The residue to know at this site is a histidine. In the starting model three binder side chains touch it, and basic residues stand on either side along the same face of the target. The target is the DUF7226 domain-containing protein, and the binder is a 93-residue minibinder.

Target: MDTSDFLQADDIYKVILVPSAVDKGFKTDDEIEKFIGVDSAGRQGRYYRLAAEKFGLVFNENNLSTLTVEGQNFVALEDNSSKINFIANIMHRTELFSQAIKYLGGANPKPSLTDLKDWFVQRYPGSENTAERRFSTFEKYLRATRFI
Starting binder: MLFERIGERRWARRVRIGDREFRVEVEAAEGSDDEEAAAFLARNLEEMGRDERYRELARSEDAAARLRDSLRARLAAFGFPVESYRIRIERLR

Predicted starting complex, target first:
């Protein structure tokens, strides 16, 4: 895995808005950023689009995002709870998250948060300082989807 | 609600869908991702129990078979090797 497998979009509840933005015609990273309400000079929109793209909900080429077939099914879901559960199902087949879910489910005794952080830092290809920030994001995803 | 372990690679739980109650049992083949699949199935059963579309399905005479087919379709859709998991569903009431 390389650093692109480690998400930087901290708020999964904003990630789930990305496919809706694209569906409504907000297709560049700047347009997505404005739609989902994250305030930064084009950098946060990119992070949130990358997260949605990692989950296979959008496809981006030359800063123009389109919905995938799964993205179309995703936007048709009626509420945030259903959308979060859809992402949780996708996480079982997303390499980093699938490995974490297997680790959490297979270890005896159950891993502590410290164990999970150590597990994560071992897999992060960059500095430990950056790994700790990425782990904070990673933990938020696992908590929102109730894997922890 | 999580599955309860009832054997080496066997789990079971109850689920209410509409006004019907079912017992779902899952047995995983040796070497499969049994705890991950159980977690996946537990989440998806909970979702089905809250989904109005499954209320009508639960009233049919073949509800257990149709629920099993739905779970197998979800396993396949999300990358689980469906043949590694044996799912049995029994209507309780």
């Amino acid at each position: 895995m390389d650093t692109s497998d480690f998400l930087q979009a901290d708020d999964i509840y904003k990630v789930i808005l990305v496919p809706s933005a694209v569906d409504k015609g907000f297709k560049t990273d700047d347009e997505i950023e404005k739609f989902i309400g994250v305030d930064s000079a084009g950098r946060q929109g990119r992070y949130y689009r990358l997260a949605a793209e990692k989950f296979g909900l959008v496809f981006n080429e030359n800063n123009l995002s389109t919905l995938t077939v799964e993205g179309q099914n995703f936007v048709a879901l009626e509420d945030n709870s259903s959308k979060i559960n859809f992402i949780a199902n996708i996480m079982h087949r997303t390499e980093l998250f699938s490995q974490a879910i297997k680790y959490l489910g297979g270890a005896n005794p159950k891993p502590s948060l410290t164990d999970l952080k150590d597990w994560f830092v071992q897999r992060y290809p960059g500095s430990e300082n950056t790994a700790e920030r990425r782990f904070s994001t990673f933990e938020k995803y696992l908590r929102a989807t109730r894997f922890i | 609600m999580l599955f309860e372990r009832i054997g080496e690679r066997r789990w079971a739980r109850r689920v209410r869908i509409g006004d019907r109650e079912f017992r779902v049992e899952v047995e995983a083949a040796e070497g499969s991702d049994d705890e991950e699949a159980a977690a996946f199935l537990a989440r998806n059963l909970e979702e089905m129990g809250r989904d109005e579309r499954y209320r009508e399905l639960a009233r049919s005479e073949d509800a257990a078979a149709r629920l099993r087919d739905s779970l197998r379709a979800r396993l396949a859709a999300f990358g689980f090797p469906v043949e590694s998991y044996r799912i049995r569903i029994e209507r309780l009431r």

The histidine is H92, with R93 beside it and K102 further along. In the starting model, helix 1 of the binder ran over this surface through E36, F40, R43 and N44, while F78 at helix 3 packed on the target's F86, N89 and I90. Everything below is computed, not measured: a model predicted each structure, and its view of the interface, not a lab assay, decided each outcome. Each round changed the best design so far, called the reference.

## Round 1: R13→A with R43→W

The variant carrying R13→A and R43→W was scored against the reference, and its predicted binding was judged far worse. Neither swap was kept. R13, on strand 2, had no lasting contact with the target. R43, on helix 1, had hydrogen-bonded to the target's N85, packed on N85 and A88, and reached the backbone of T145. The model could not place the new interface reliably, so the contacts don't explain the loss.

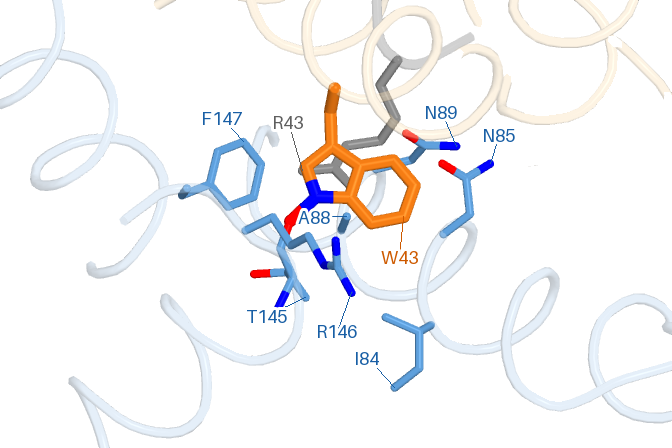
R43→W near the target's N85, A88, T145 and F147, with the old side chain in gray, the new one in orange and the target's residues in blue. Dashes in these pictures mark polar contacts in a single prediction; the text counts only contacts that most of the models share.

## Round 2: E36→S with R43→N

This round paired E36→S with R43→N, and the pair was predicted to hurt binding. The reference stood. E36, on helix 1, had hydrogen-bonded to H92 and packed on H92, I101 and K102; R43 still held N85, A88 and the T145 backbone. No dependable placement came back for either new residue. One likely factor is that asparagine is much shorter than arginine and would struggle to cover the same ground.

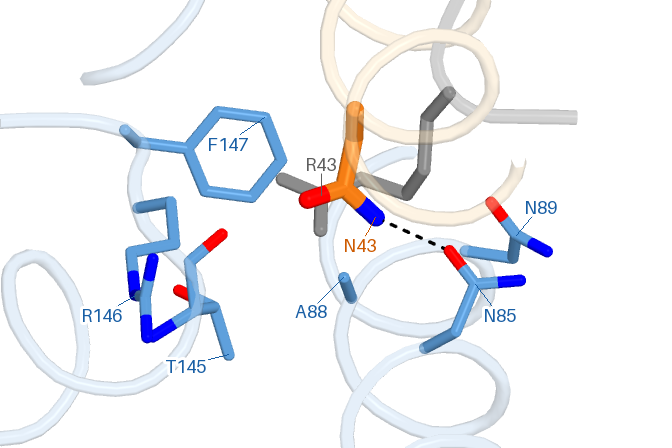
R43→N beside the target's N85, A88 and T145.

## Round 3: F40→Q with R50→D

Together, F40→Q and R50→D were predicted to reduce affinity for the target by a large margin, and both were dropped. F40, on helix 1, had packed on N89 and H92. R50, further along the same helix, was only loosely near S81 and N85. The variant's interface was not modelled with confidence. Glutamine is polar and has no ring, which probably made it a poor stand-in for phenylalanine against H92.

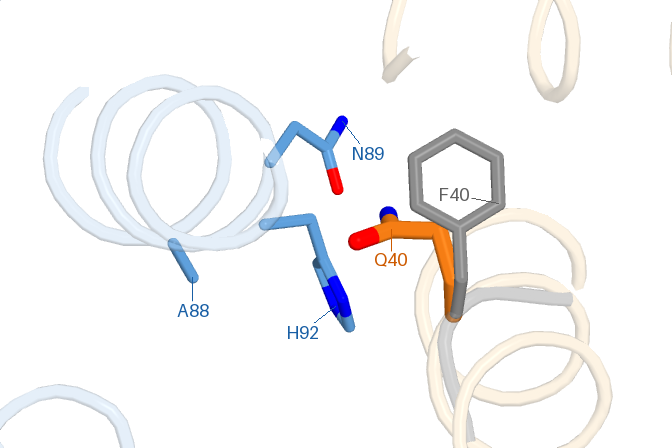
F40→Q near the target's A88, N89 and H92, with the variant laid onto the earlier design's pose.

## Round 4: R43→W with L67→I

The variant with R43→W and L67→I was scored against the reference, and its predicted binding was judged far better. Both swaps were carried forward. W43 packed on N85, A88, H92 and F147, a wider patch than R43 had covered, and kept the hydrogen bond to the T145 backbone while giving up the one to N85. I67, on helix 3, had no steady target contact, like L67 before it. The whole pose shifted, and E36 exchanged H92 for a salt bridge with R93. The large aromatic side chain plausibly helped, but the same tryptophan had failed beside R13→A, so the credit can't be assigned to it alone.

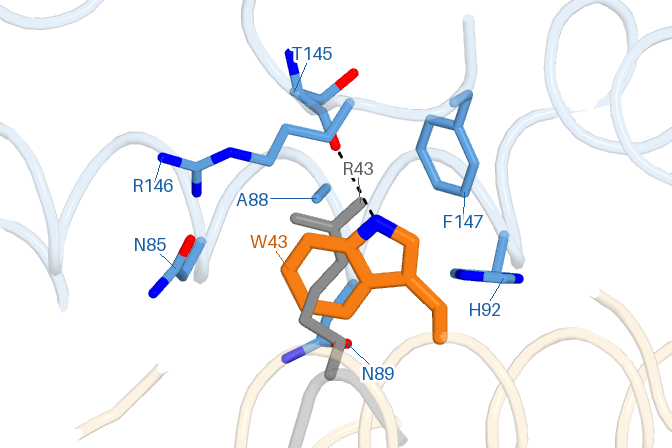
R43→W against the target's N85, A88, H92, T145 and F147.

## Round 5: E36→Y with F40→V

Next came E36→Y with F40→V, a pair predicted to hurt binding badly. The reference was unchanged. E36 had paired with R93 and packed on R93 and K102, while F40 rested on N89 and H92. The model gave no trustworthy position for either replacement. Valine is smaller than phenylalanine and lacks its ring, so lost contact with H92 is a reasonable guess at part of the cost.

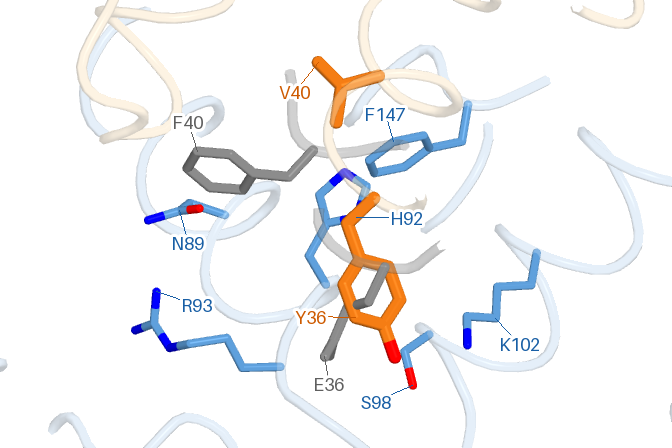
E36→Y and F40→V near the target's N89, H92, R93 and K102.

## Round 6: F40→Y, N44→G and F78→W

The triple swap F40→Y, N44→G and F78→W was predicted to reduce affinity greatly, and none of it was kept. F40 packed on N89 and H92, and N44, one turn along helix 1, hydrogen-bonded to N89. F78 packed on F86, N89 and I90, and its backbone hydrogen-bonded to R93. The new arrangement could not be modelled reliably. Glycine has no side chain, so N44's bond to N89 had to go; how much that mattered is unclear.

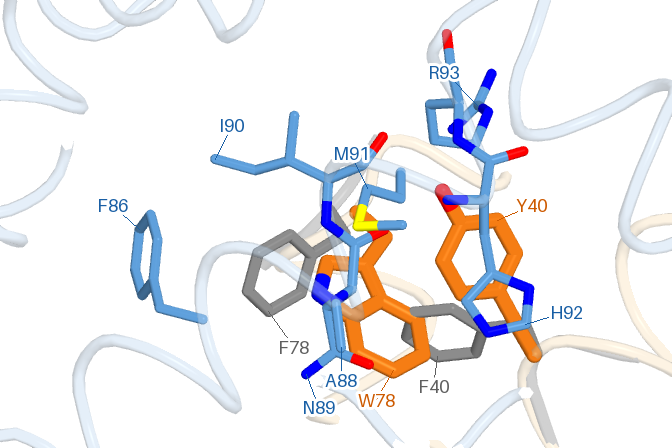
F78→W and F40→Y near the target's F86, N89, I90 and H92, with the variant laid onto the earlier design's pose.

## Round 7: R13→A with D33→E

The variant with R13→A and D33→E was scored against the reference, and its predicted binding was judged better. Both swaps joined the reference. D33, in the loop before helix 1, had made a salt bridge with K102; E33 held nothing steadily. A13 touched nothing, as R13 had before it, and E36 no longer packed on R93. On paper the interface lost contacts, so the contacts don't explain the gain.

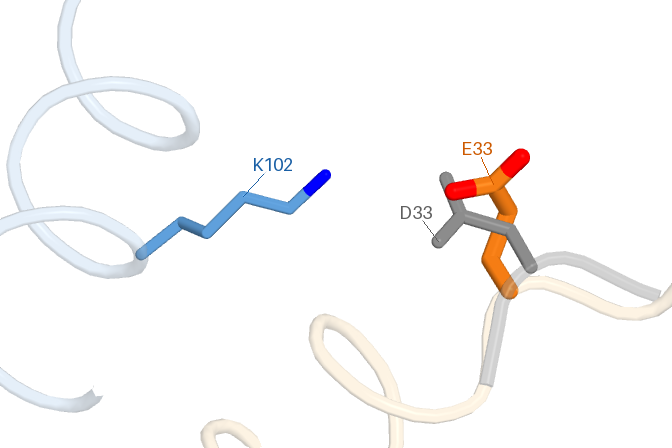
D33→E near the target's K102.

## Round 8: A39→K with R50→K

Here A39→K was joined by R50→K, and the model expected much weaker binding. Neither went forward. A39, on helix 1, had a backbone hydrogen bond to H92. R50 now packed on R146 despite the like charges. The variant had no dependable pose. Lysine at 39 puts a long, charged chain where there had been a single methyl group, and crowding next to H92 is a likely problem.

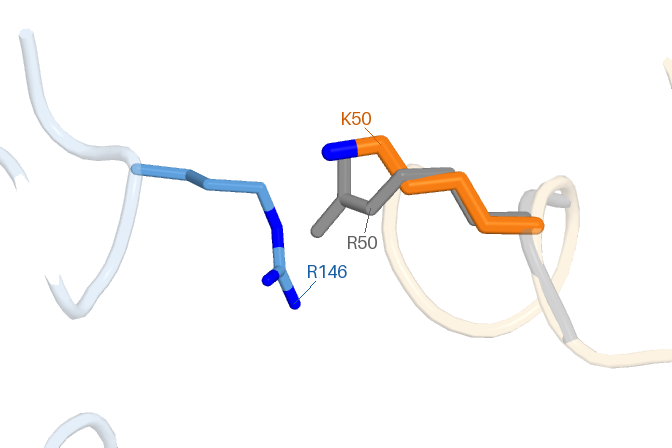
R50→K beside the target's R146, with the variant laid onto the earlier design's pose.

## Round 9: E33→K, E35→L and E47→D

The combination of E33→K, E35→L and E47→D was predicted to reduce affinity by a wide margin, so the reference held. This time the interface could be read. K33 touched nothing steadily. L35, at the start of helix 1, packed on K102 and G106 but lost E35's salt bridge with K102. D47 kept the hydrogen bond to N85 without the packing. Elsewhere, the backbone bonds from F78 and G79 to R93 disappeared, as did F80's packing on R93. That loosened hold on R93 probably contributed.

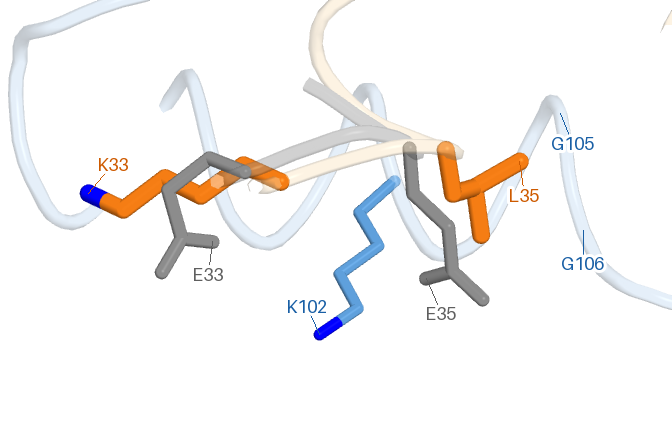
E35→L and E33→K near the target's K102, G105 and G106.

## Round 10: A39→R with F78→I

The variant with A39→R and F78→I was scored against the reference, and its predicted binding was judged far worse. Both swaps were discarded. A39 had its backbone bond to H92, and F78 filled the space by F86, N89 and I90. No reliable pose emerged. Isoleucine is greasy but not aromatic, so it may have made a weaker partner for F86; the bulky arginine at 39 could equally be to blame.

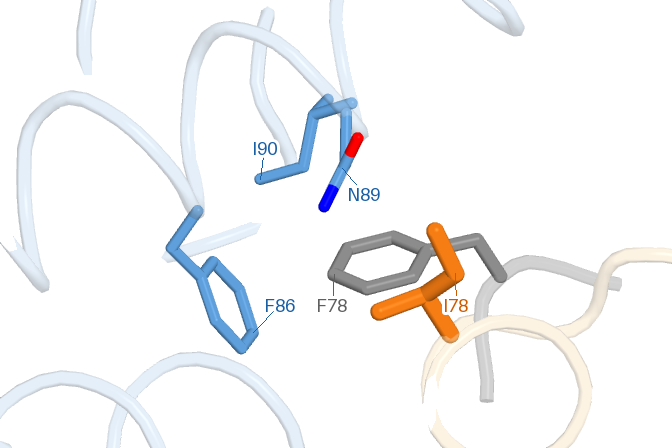
F78→I near the target's F86, N89 and I90, with the variant laid onto the earlier design's pose.

## Round 11: F40→T with R50→E

F40→T and R50→E were tried together, and the prediction was a large loss of binding. The reference carried on as before. F40 had packed on N89 and H92, and R50 on R146. The model was unsure where the new side chains went. A glutamate should in principle suit R146 better than an arginine does, so charge at 50 doesn't account for the result; threonine's small, ringless side chain at 40 may.

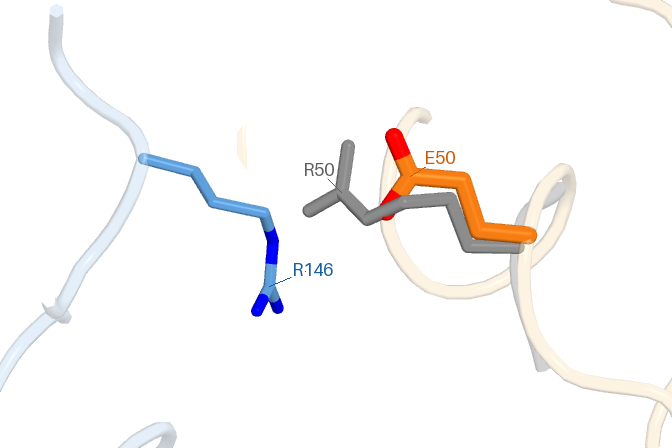
R50→E beside the target's R146, with the variant laid onto the earlier design's pose.

## Round 12: E33→M with E35→Y

The E33→M and E35→Y pair was predicted to reduce affinity sharply, and it was set aside. Both new residues found contacts: M33 packed on R93, and Y35 on K102 and G105. What went missing was E35's salt bridge with K102. Trading a negative charge for a neutral side chain opposite a lysine is the likeliest cost visible here.

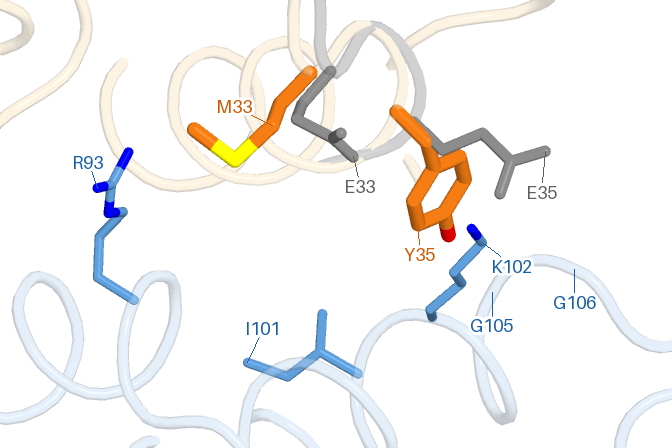
E35→Y and E33→M near the target's R93, K102 and G105.

## Round 13: E33→R, E35→A and F40→Y

The variant with E33→R, E35→A and F40→Y was scored against the reference, and its predicted binding was judged far worse. All three swaps were dropped. E33 had no lasting contact, E35 paired with K102, and F40 packed on N89 and H92. The pose was too uncertain to read. Alanine can't form a salt bridge, so losing the partner for K102 is one plausible cause among three changes.

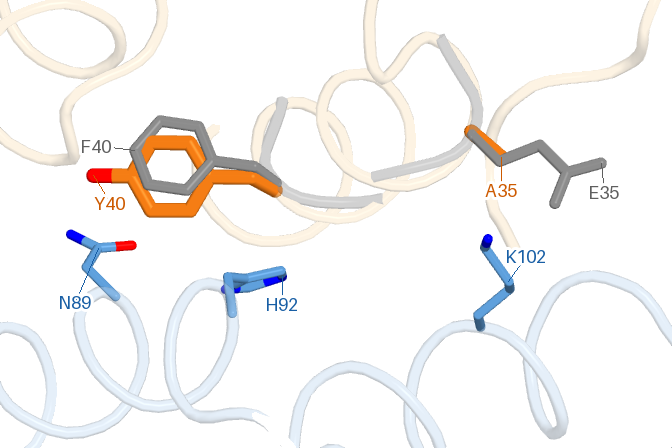
F40→Y and E35→A near the target's N89, H92 and K102, with the variant laid onto the earlier design's pose.

## Round 14: E36→I with R53→H

With E36→I and R53→H in place, binding was predicted to suffer heavily, and the reference stayed put. I36 packed on I101 and K102, replacing E36's salt bridge with R93. R53, on helix 2, had only grazed S82, and H53 had no steady contact. E47 also lost both its hydrogen bond to N85 and its packing there. The greasy contact gained at 36 apparently didn't cover those losses.

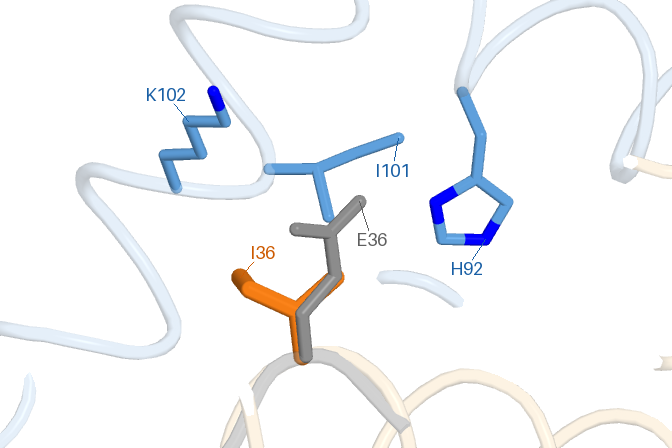
E36→I near the target's H92, I101 and K102, with the old binder laid onto the new pose.

## Round 15: E36→L, E47→V and R74→L

The triple swap E36→L, E47→V and R74→L was predicted to enhance affinity, and all three became part of the reference. L36 packed on H92, S98 and K102 in place of the salt bridge with R93. V47 kept packing on N85 but gave up the hydrogen bond. L74, on helix 3, only brushed N89. R53 gained a hydrogen bond to S82, while A39's backbone bond to H92 was lost. Greasy contact along helix 1 probably outweighed the lost polar ones, though no swap was tested alone.

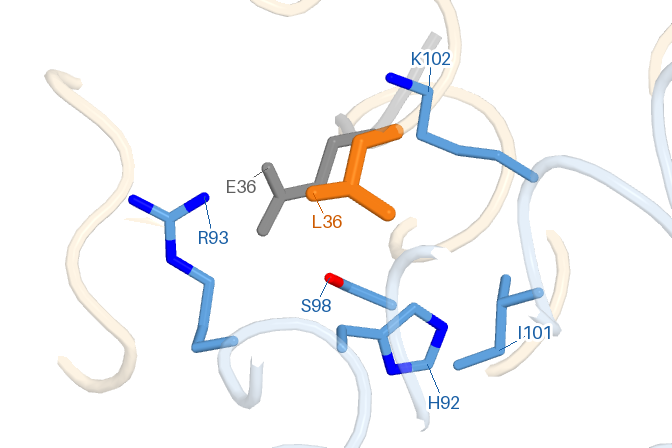
E36→L near the target's H92, S98, I101 and K102.

## Round 16: A39→K with F40→Y

The variant with A39→K and F40→Y was scored against the reference, and its predicted binding was judged far worse. Neither swap was taken up. A39 now sat lightly against H92 and I101, and F40 still packed on N89 and H92. The model couldn't settle the interface. As before, a long charged side chain at 39 probably crowded the helix against the target.

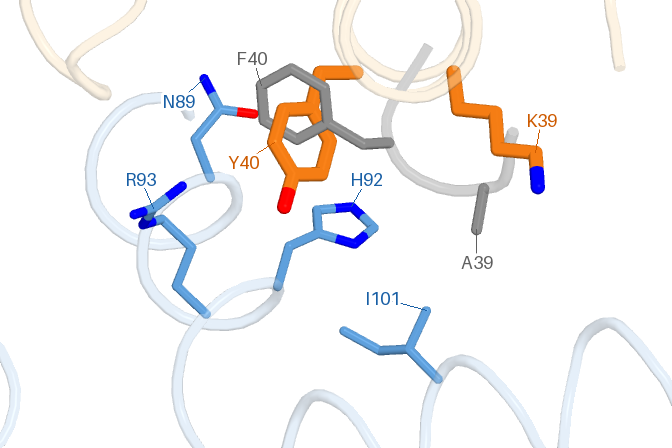
F40→Y and A39→K near the target's N89, H92 and I101.

## Round 17: R50→Y with F80→L

R50→Y went in alongside F80→L, and the pair was predicted to hurt binding severely. The reference was kept. R50 had packed on R146, and F80, in the loop after helix 3, on R93. No confident placement was available for the replacements. Leucine lacks the aromatic face that can sit well against a positively charged arginine, which may explain part of the drop.

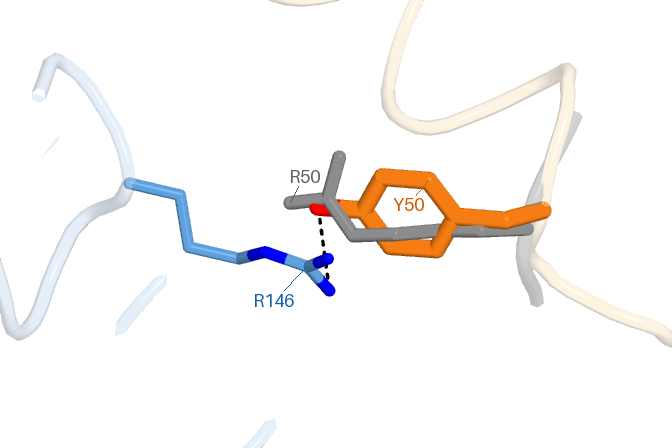
R50→Y beside the target's R146.

## Round 18: F40→Y with W43→L

The F40→Y and W43→L pair was predicted to reduce affinity strongly, and it was rejected. F40 packed on N89 and H92; W43 covered N85, A88, H92 and F147 and hydrogen-bonded to the T145 backbone. The variant's pose was unreliable. Leucine is smaller than tryptophan and its side chain can't hydrogen-bond, so it could not have replaced everything W43 did.

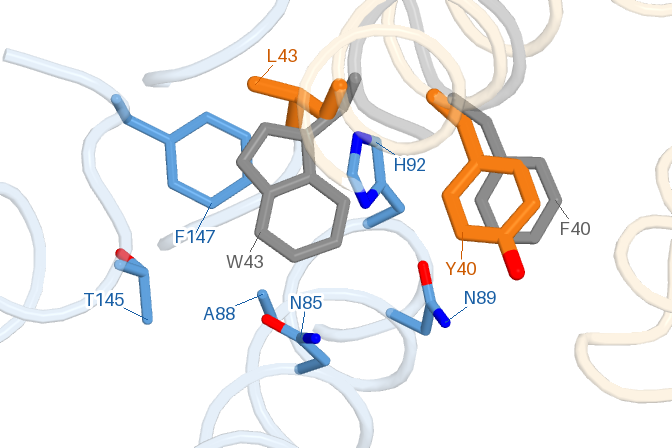
W43→L and F40→Y near the target's N85, H92, T145 and F147, with the variant laid onto the earlier design's pose.

## Where the design ended up

The reference from round 15 was the overall best, predicted to bind far better than the start. It carried R13→A, D33→E, R43→W, E36→L, E47→V, L67→I and R74→L.

Final binder: MLFERIGERRWAARVRIGDREFRVEVEAAEGSEDELAAAFLAWNLEVMGRDERYRELARSEDAAARIRDSLRALLAAFGFPVESYRIRIERLR

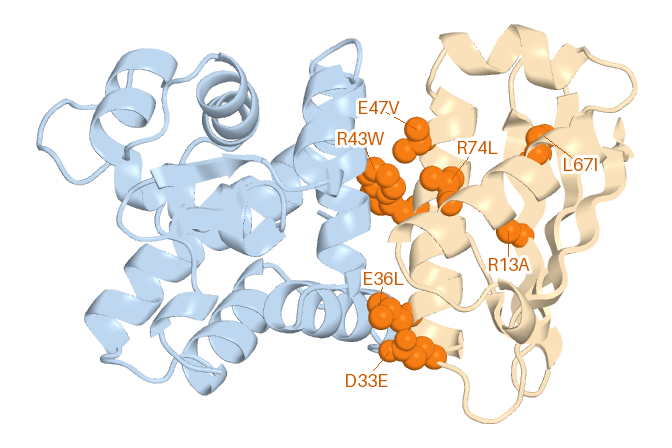
The whole final complex, with the target in pale blue, the binder in pale orange and the side chains that differ from the start as orange spheres.

## What this target wants from a binder

The predictions favor a helix that lays greasy and aromatic side chains along N85, A88, N89 and H92. Position 43 favors tryptophan; asparagine and leucine fared badly there, always with a partner swap. Position 40 favors phenylalanine: glutamine, valine, threonine and tyrosine all came with losses, so a ring alone isn't enough. Leucine suited 36 where serine, tyrosine and isoleucine did not, and valine was accepted at 47.

Position 78 favors phenylalanine over tryptophan or isoleucine beside F86 and I90, and F80 is best left aromatic against R93. N44 is worth keeping for its bond to N89, and 39 should stay small, since lysine and arginine both failed there.

At the basic edge, acids look useful. E33 pairs with R93 in the final model, and every swap away from E35 was costly, although E35 has no listed contact in the final interface. R53 bridges to D79 and bonds to S82. R50 is the puzzle: it sits by R146 with like charge, yet aspartate, glutamate, lysine and tyrosine all lost, so it is safest left alone. Most of these swaps were tested in company, so each lesson is a lean, not a proof.